# A nanobody against a BrnT family toxin, one replacement at a time

Our target is a bacterial BrnT family toxin, with this sequence: MDVYFVLNGVTFVWNEEKAWINPSNHDGVTFQQATEAFFDPFLVVVDASRNDEQRDAVIGLDRRWNLLYVVYIERENDIIRIISARKATRKEREYYES

Our binder is a nanobody of 120 residues, and it starts out like this: EVQLVESGGGVVQPGGSLRLSCAASGFTVSDYHLYWYRQAAGIERELIASINVADITWYVDSVKGRFTISRDNSENTMYLQMNSLRAEDTGLYYCAARPRYTSEGKEFYWGQGTLVTVSS

Here is the predicted structure of the unmutated complex.
Amino acid sequence: MDVYFVLNGVTFVWNEEKAWINPSNHDGVTFQQATEAFFDPFLVVVDASRNDEQRDAVIGLDRRWNLLYVVYIERENDIIRIISARKATRKEREYYES
Amino acid sequence: EVQLVESGGGVVQPGGSLRLSCAASGFTVSDYHLYWYRQAAGIERELIASINVADITWYVDSVKGRFTISRDNSENTMYLQMNSLRAEDTGLYYCAARPRYTSEGKEFYWGQGTLVTVSS
């Protein structure tokens, strides 16, 4: 089942079960929290494509200054589908801060 | 080669409006994170608005609700609509851009600036 979430006029969507599981797999990171990273003006984007499916990931700060790695797909009508979210690794933080 | 050219600056009364343009060449504006900075005399250049590759916008608090960043992919141009202008908005306005992916570089490309003067 898809869940729709709006933050600052932007619509995000995700699978309910993936969102439920994500915090237990990723140090408490929620998909609601992950949406905040998209509003970091200095976010960086990396290619996260998998199995011939084009995907990107943002590396960006949430509202509490945690650096997140968020895999997403851009959908029609400017909707962003969140696939997974976690804290950035040390290498990814170096990428962001470099 | 990447180039950014600003236009639309001028002299305007307080409460007035201006629209700045940033015409891009050498890249597609939809593939870049785009920014507007402004610099008042004697002050460091400050970020005032951005639009990222996912079309998500950010504004500094002092301009939120008055300024609107946008882009037109068919014209390969970014805009800044400035309404309800105040004297403190006076300054040199720069557009800037960087590629979608950091593997292509993190260095900003800058325009030369367009001057906005808000005075009675």

Let's look at the site, numbering each chain sequentially rather than by an antibody scheme. The nanobody's CDR2 loop covers a hydrophobic patch formed by target V10, F38, F39 and I80, with the acidic E74 and D78 nearby. Target P41 and F42 meet side chains from the nanobody's loops and framework. CDR3 runs along target V44 to D47 and reaches the toxin's D56, Y95 and Y96.

Every structure and every effect on binding here is computed, not measured. We compare each variant with the current lead, the best design up to that point.

## 1. D55N

We begin in CDR2 with D55N, which is predicted to improve binding. The original aspartate puts a negative charge close to target D78. Asparagine is about the same size but neutral, and it rests against D78 and hydrogen-bonds to it. Relief of charge repulsion is a likely explanation. We carry N55 forward.

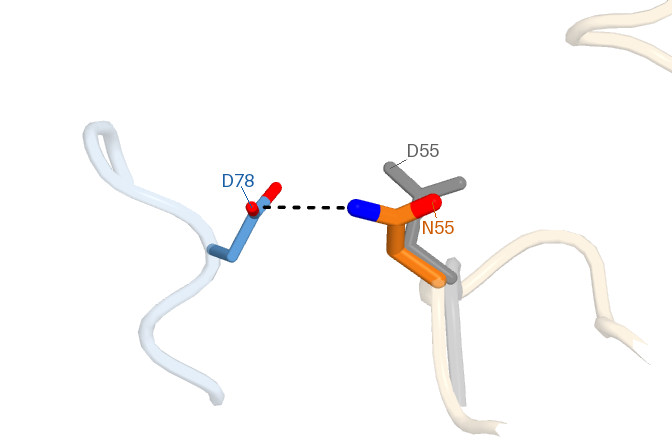
The D55N replacement beside target D78, with the old side chain in gray, the new one in orange and the target in blue. Throughout, dashed lines are the polar contacts of just the one model drawn; the text follows the consensus of the predictions, so the two can differ.

## 2. V53I

With V53I, also in CDR2, predicted affinity decreases sharply. Valine only grazes target V45 and E74, and isoleucine does much the same while also brushing Y72. There may be little room for the added methyl group, but such light contacts don't explain so large a loss. We keep valine.

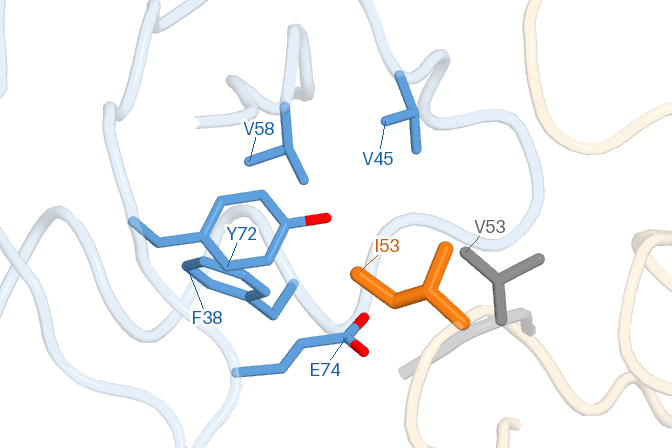
V53I among target F38, V45, V58, Y72 and E74.

## 3. W58E

The CDR2 replacement W58E comes out far behind in the prediction. Tryptophan lies against target P41, a familiar pairing of an aromatic face with a proline ring. Glutamate contacts target F39 instead, and its smaller, charged side chain is presumably a poor substitute on this nonpolar surface.

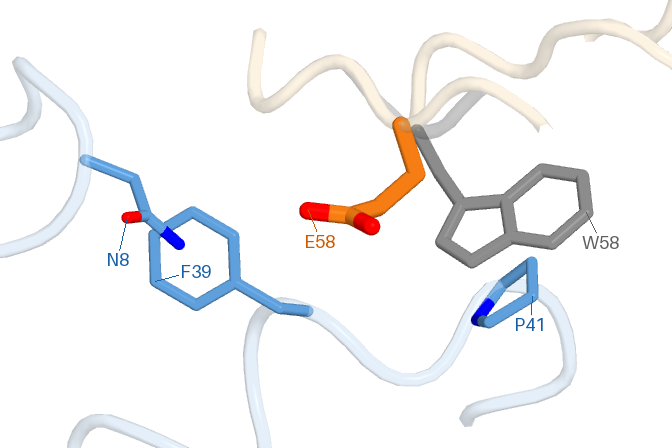
W58E with target N8, F39 and P41.

## 4. I56W

I56W, in the same loop, is computed to be strongly unfavorable. The binder's isoleucine nestles against target V10, F38, F39 and I80. With tryptophan, the prediction gives no reliable arrangement of the complex, so we can't read off new contacts. The large ring may simply not fit the patch.

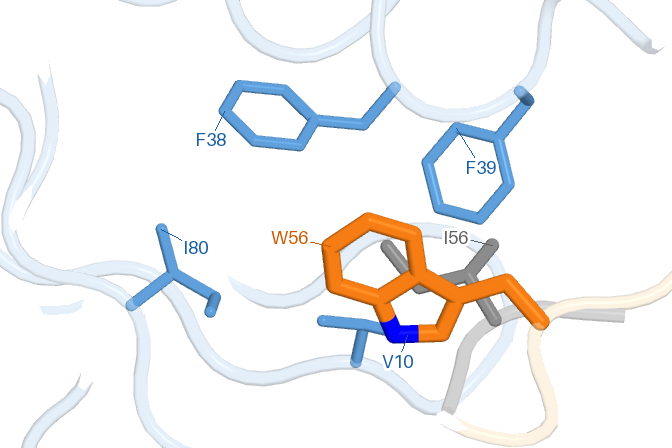
I56W with target V10, F38, F39 and I80.

## 5. Y101H

Now to CDR3, where Y101H is predicted to impair binding severely. Tyrosine lies across target V45, V46, D47 and D56 and hydrogen-bonds to D56. Histidine retains that bond and the packing against V45 and D56, but lets go of V46 and D47. Binder K106 gains a hydrogen bond to target S98, which apparently can't make up for the smaller ring's lost coverage.

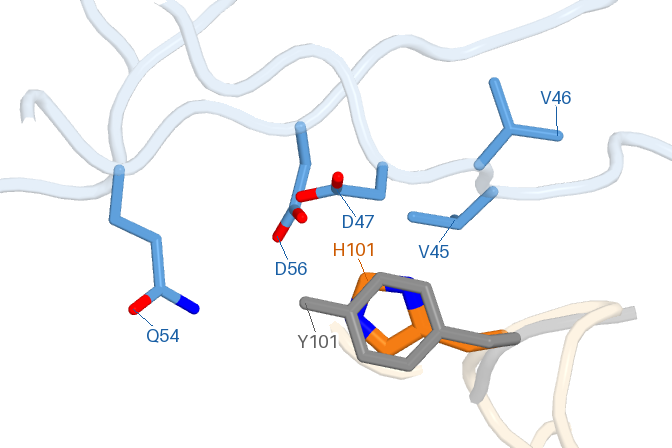
Y101H beside target V45, V46, D47, Q54 and D56.

## 6. I56L

Back in CDR2, I56L is predicted to be highly damaging. Where isoleucine fits against target V10, F38, F39 and I80, the leucine variant can't be placed with confidence. Notice that leucine has the same size and similar hydrophobicity, and differs in where it branches. Together with the tryptophan result, this suggests that the patch selects for shape.

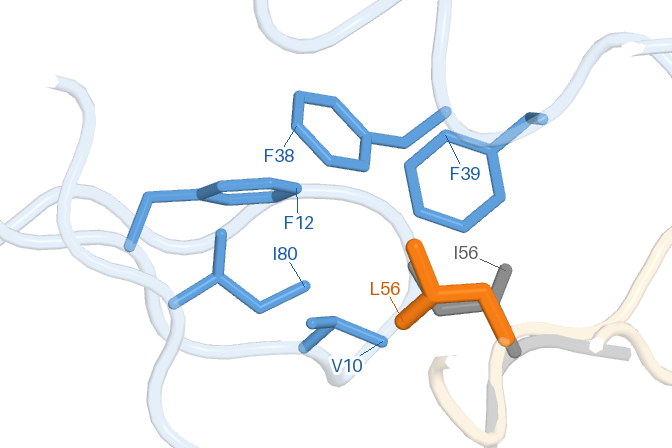
I56L among target V10, F12, F38, F39 and I80.

## 7. S103F

S103F, in CDR3, leaves predicted affinity about the same. Serine makes only glancing contact with target Y95, and phenylalanine finds no consistent partner. A large hydrophobic group seems to offer nothing without a surface to settle on. The current lead keeps its serine.

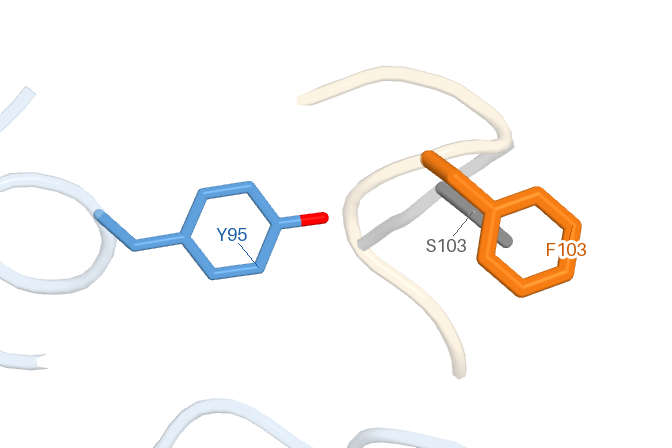
S103F near target Y95.

## 8. A54S

The CDR2 variant A54S comes out ahead in the prediction. Alanine just skims target E74 and I80. Serine adds a hydroxyl that hydrogen-bonds to E74, and offering a donor to that carboxylate with little extra bulk plausibly explains the gain. The current lead now carries A54S/D55N.

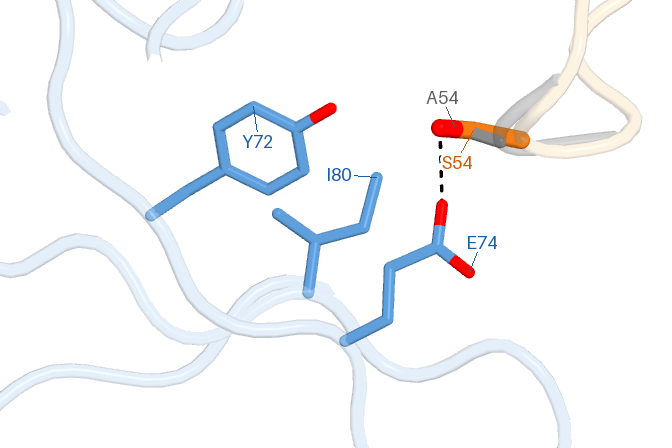
A54S with target Y72, E74 and I80.

## 9. Y101F

Predicted affinity decreases steeply with Y101F in CDR3. Phenylalanine still lies against target V45, V46 and D56, but without the hydroxyl it loses the hydrogen bond to D56 and the contact with D47. Recall that histidine keeps the bond and also fares badly. The position appears to need tyrosine's full reach along with its polar tip.

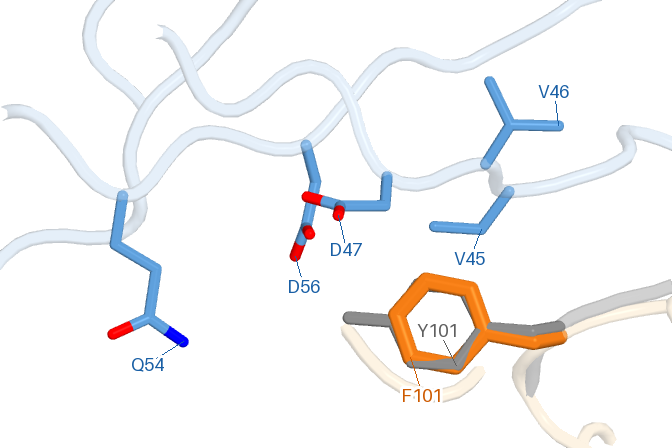
Y101F beside target V45, V46, D47, Q54 and D56.

## 10. S54G

S54G, in CDR2, is computed to be very unfavorable. Glycine gives up the hydrogen bond to target E74 and is left with faint contacts to E74 and D78. Nearby, binder N52 loses its hydrogen bond to the backbone of target F38, so glycine's flexibility may unsettle the loop beyond its own position. Serine stays.

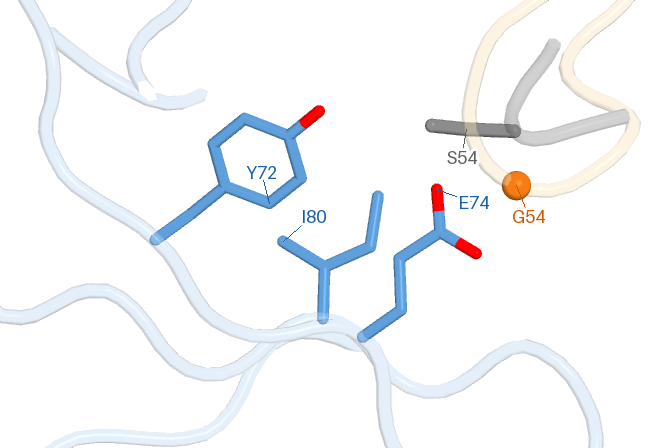
S54G with target Y72, E74 and I80.

## 11. T102N

The CDR3 replacement T102N is predicted to be tolerated, with no clear gain or loss. In the current lead, threonine rests on target V44. Asparagine touches both V44 and Y95, and the backbone of binder S103 gains a hydrogen bond to target Y95. So extra contacts need not mean a better prediction, and we stay with threonine.

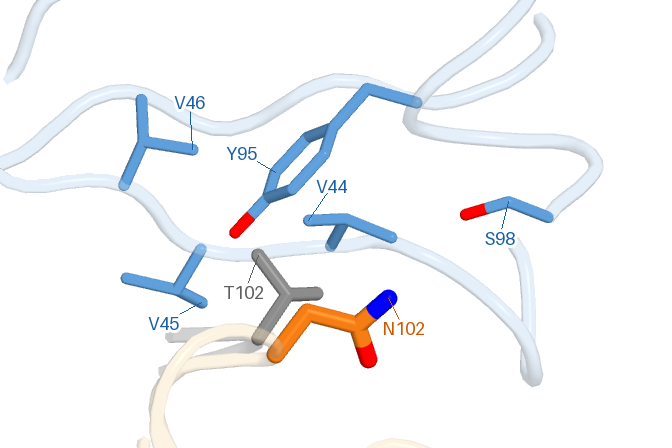
T102N among target V44, V45, V46, Y95 and S98.

## 12. N55S

N55S, in CDR2, comes out about level in the prediction. In the model of the current lead, asparagine only brushes target D78, and serine has no lasting contact with the toxin. That suggests the benefit of D55N comes more from removing a negative charge than from a particular hydrogen bond. We retain N55.

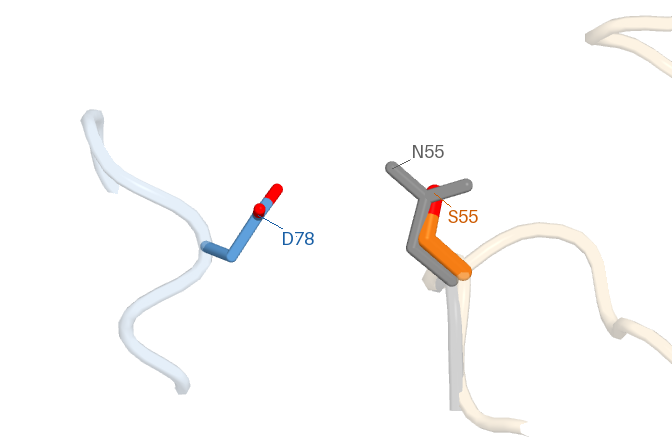
N55S near target D78.

## 13. T57L

For T57L, again in CDR2, the computed effect is roughly neutral. Threonine and leucine both scarcely reach target F39. Although its neighbors in the chain press against the toxin, this side chain appears to play little part, and the current lead is unchanged.

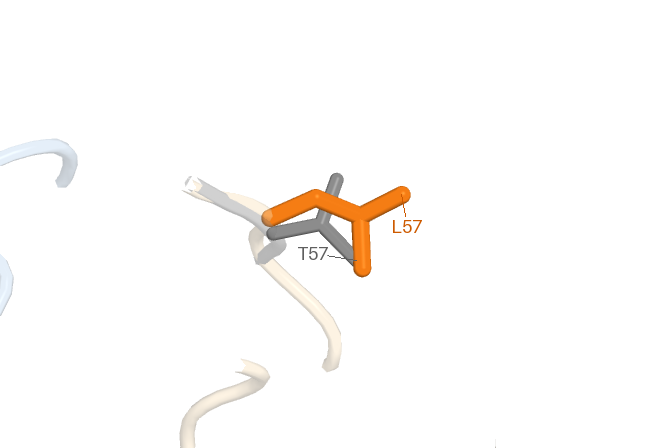
T57L, with no target residue close enough to be drawn.

## 14. Y35G

Turning to CDR1, Y35G is predicted to impair binding greatly. Tyrosine leans on target F42 and hydrogen-bonds to the backbone of target P41. Glycine has no side chain for either job, and the variant yields no trustworthy model of the complex. We can infer that the tyrosine helps seat the nanobody.

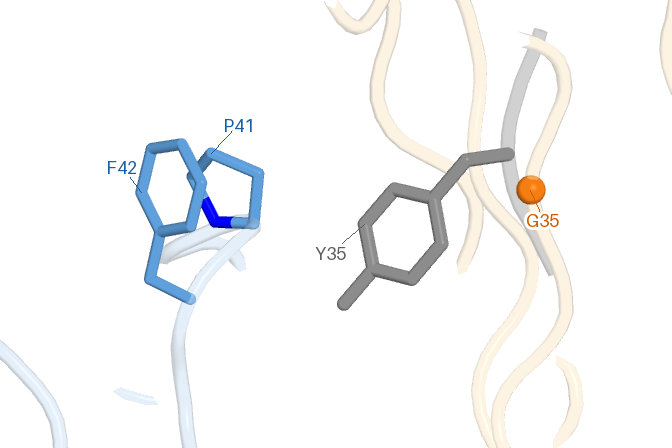
Y35G beside target P41 and F42.

## 15. Y101R

Y101R, in CDR3, comes out behind in the prediction. Arginine forms a salt bridge with target D56, but tyrosine's packing along target V45 to D47 disappears. Meanwhile binder R100 loses its own salt bridge to D56. The new arginine seems to take over its neighbor's partner, so the variant gives up packing merely to exchange one charge pair for another.

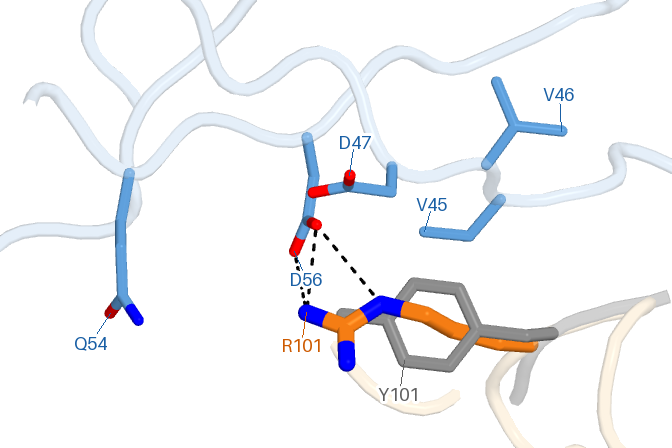
Y101R with target V45, V46, D47, Q54 and D56.

## 16. R100P

Next door in CDR3, R100P is predicted to be severely damaging. Arginine lies against target V45 and pairs with the charge of target D56, whereas the proline variant has no dependable placement. Proline removes the charge and also constrains the backbone, and this variant can't tell us which matters more.

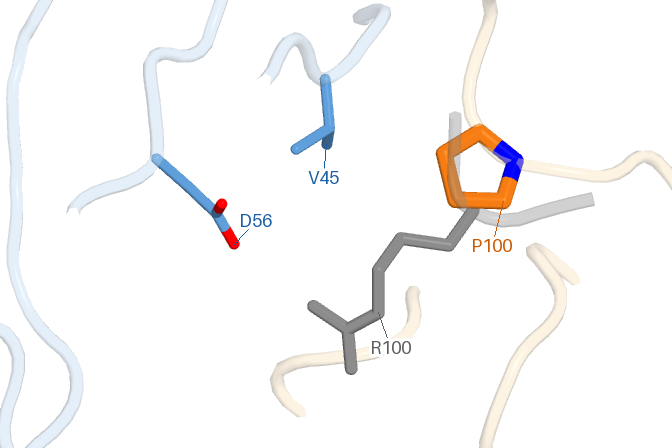
R100P laid onto the earlier design's pose, with target V45 and D56.

## 17. W58R

With W58R in CDR2, predicted affinity decreases. Arginine trades tryptophan's contact with target P41 for packing against target F39 and a hydrogen bond to its backbone. That bond may be why the loss is milder than with glutamate. Still, both replacements leave the proline and both fall behind, which points to the value of covering it.

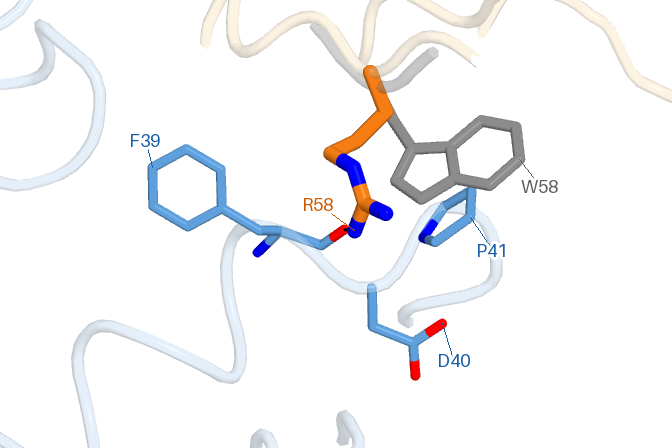
W58R beside target F39, D40 and P41.

## 18. Y35N

The CDR1 variant Y35N is computed to be strongly unfavorable. Asparagine makes no stable contact with the toxin, so tyrosine's bond to the target P41 backbone and its packing against F42 are both gone. An amide can donate a hydrogen bond, but this one is probably too short to span the gap.

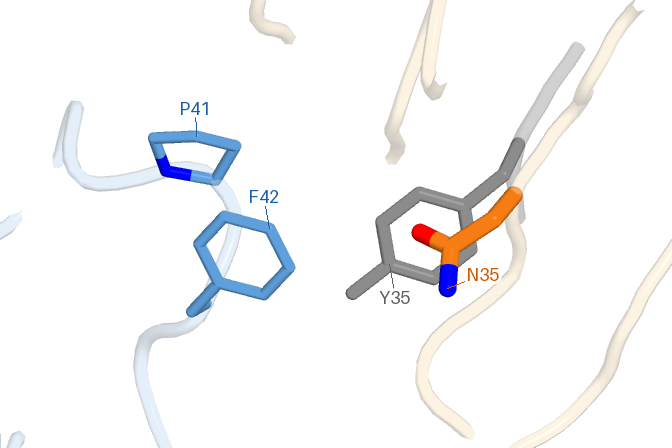
Y35N with target P41 and F42.

## 19. T102V

T102V, in CDR3, is predicted to improve binding. Valine keeps threonine's branched shape and its contact with target V44, with a methyl in place of the hydroxyl. A hydrogen bond also appears between the backbones of binder V102 and target V45. Valine's side chain can't make that bond itself, but a nonpolar residue that favors extended conformations may settle the loop against the target strand better than threonine or asparagine does. We carry V102 forward.

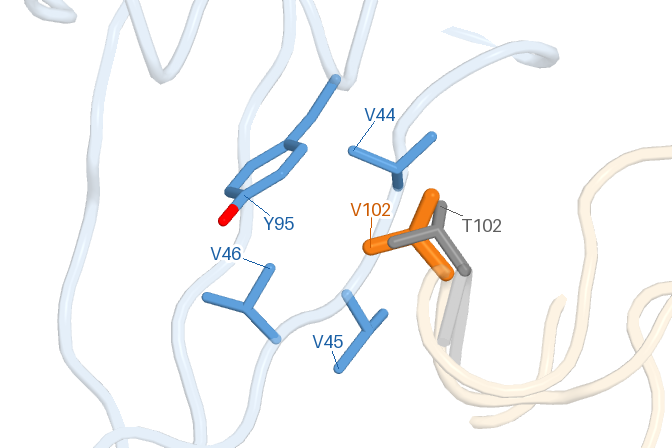
T102V among target V44, V45, V46 and Y95.

## What this target wants from a binder

The best design of the series carries A54S/D55N/T102V. It comes out far ahead of the start in the prediction, and its interface is modelled with confidence.

Here is its sequence: EVQLVESGGGVVQPGGSLRLSCAASGFTVSDYHLYWYRQAAGIERELIASINVSNITWYVDSVKGRFTISRDNSENTMYLQMNSLRAEDTGLYYCAARPRYVSEGKEFYWGQGTLVTVSS

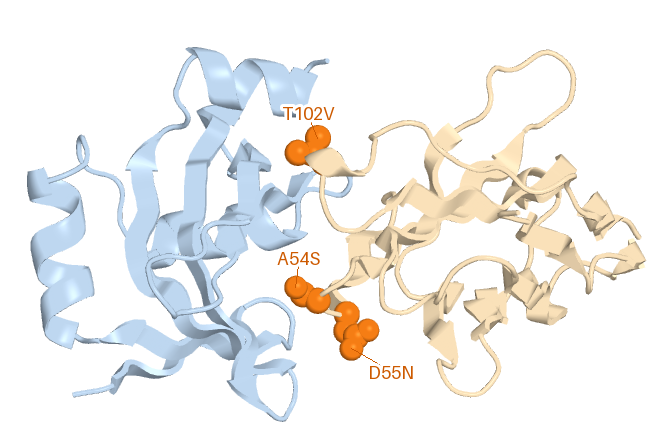
The whole final complex, with the target in pale blue, the binder in pale orange and the side chains of A54S/D55N/T102V as orange spheres.

So what do the predictions favor? First, closely fitted side chains over the toxin's nonpolar surface. Binder position 56 prefers isoleucine against target V10, F38 and F39. Position 58 prefers tryptophan over target P41, and position 35 a tyrosine that reaches both target F42 and the P41 backbone.

Second, they favor a CDR3 that follows the target strand from V44 to D47. That means arginine at binder position 100 to pair with target D56, tyrosine at 101 for both packing and a hydrogen bond, and a nonpolar, branched valine at 102.

Third, near target E74 and D78 they favor compact, neutral, polar residues: serine at binder position 54, and asparagine or serine at 55. Elsewhere, binder L47 contacts target P41 and F42, while binder N52, R98 and K106 hydrogen-bond to the target backbone, though no variant tests these positions. Binder positions 57 and 103 accept the larger residues tried, without benefit.

Finally, the predictions argue against placing an acid beside target D78, shrinking the binder's aromatic residues at 35, 58 and 101, or putting glycine at 54 or proline at 100. They also warn us about replacements that look conservative. V53I, I56L and Y101F each add, move or remove just one small group, and each brings a large loss in predicted affinity.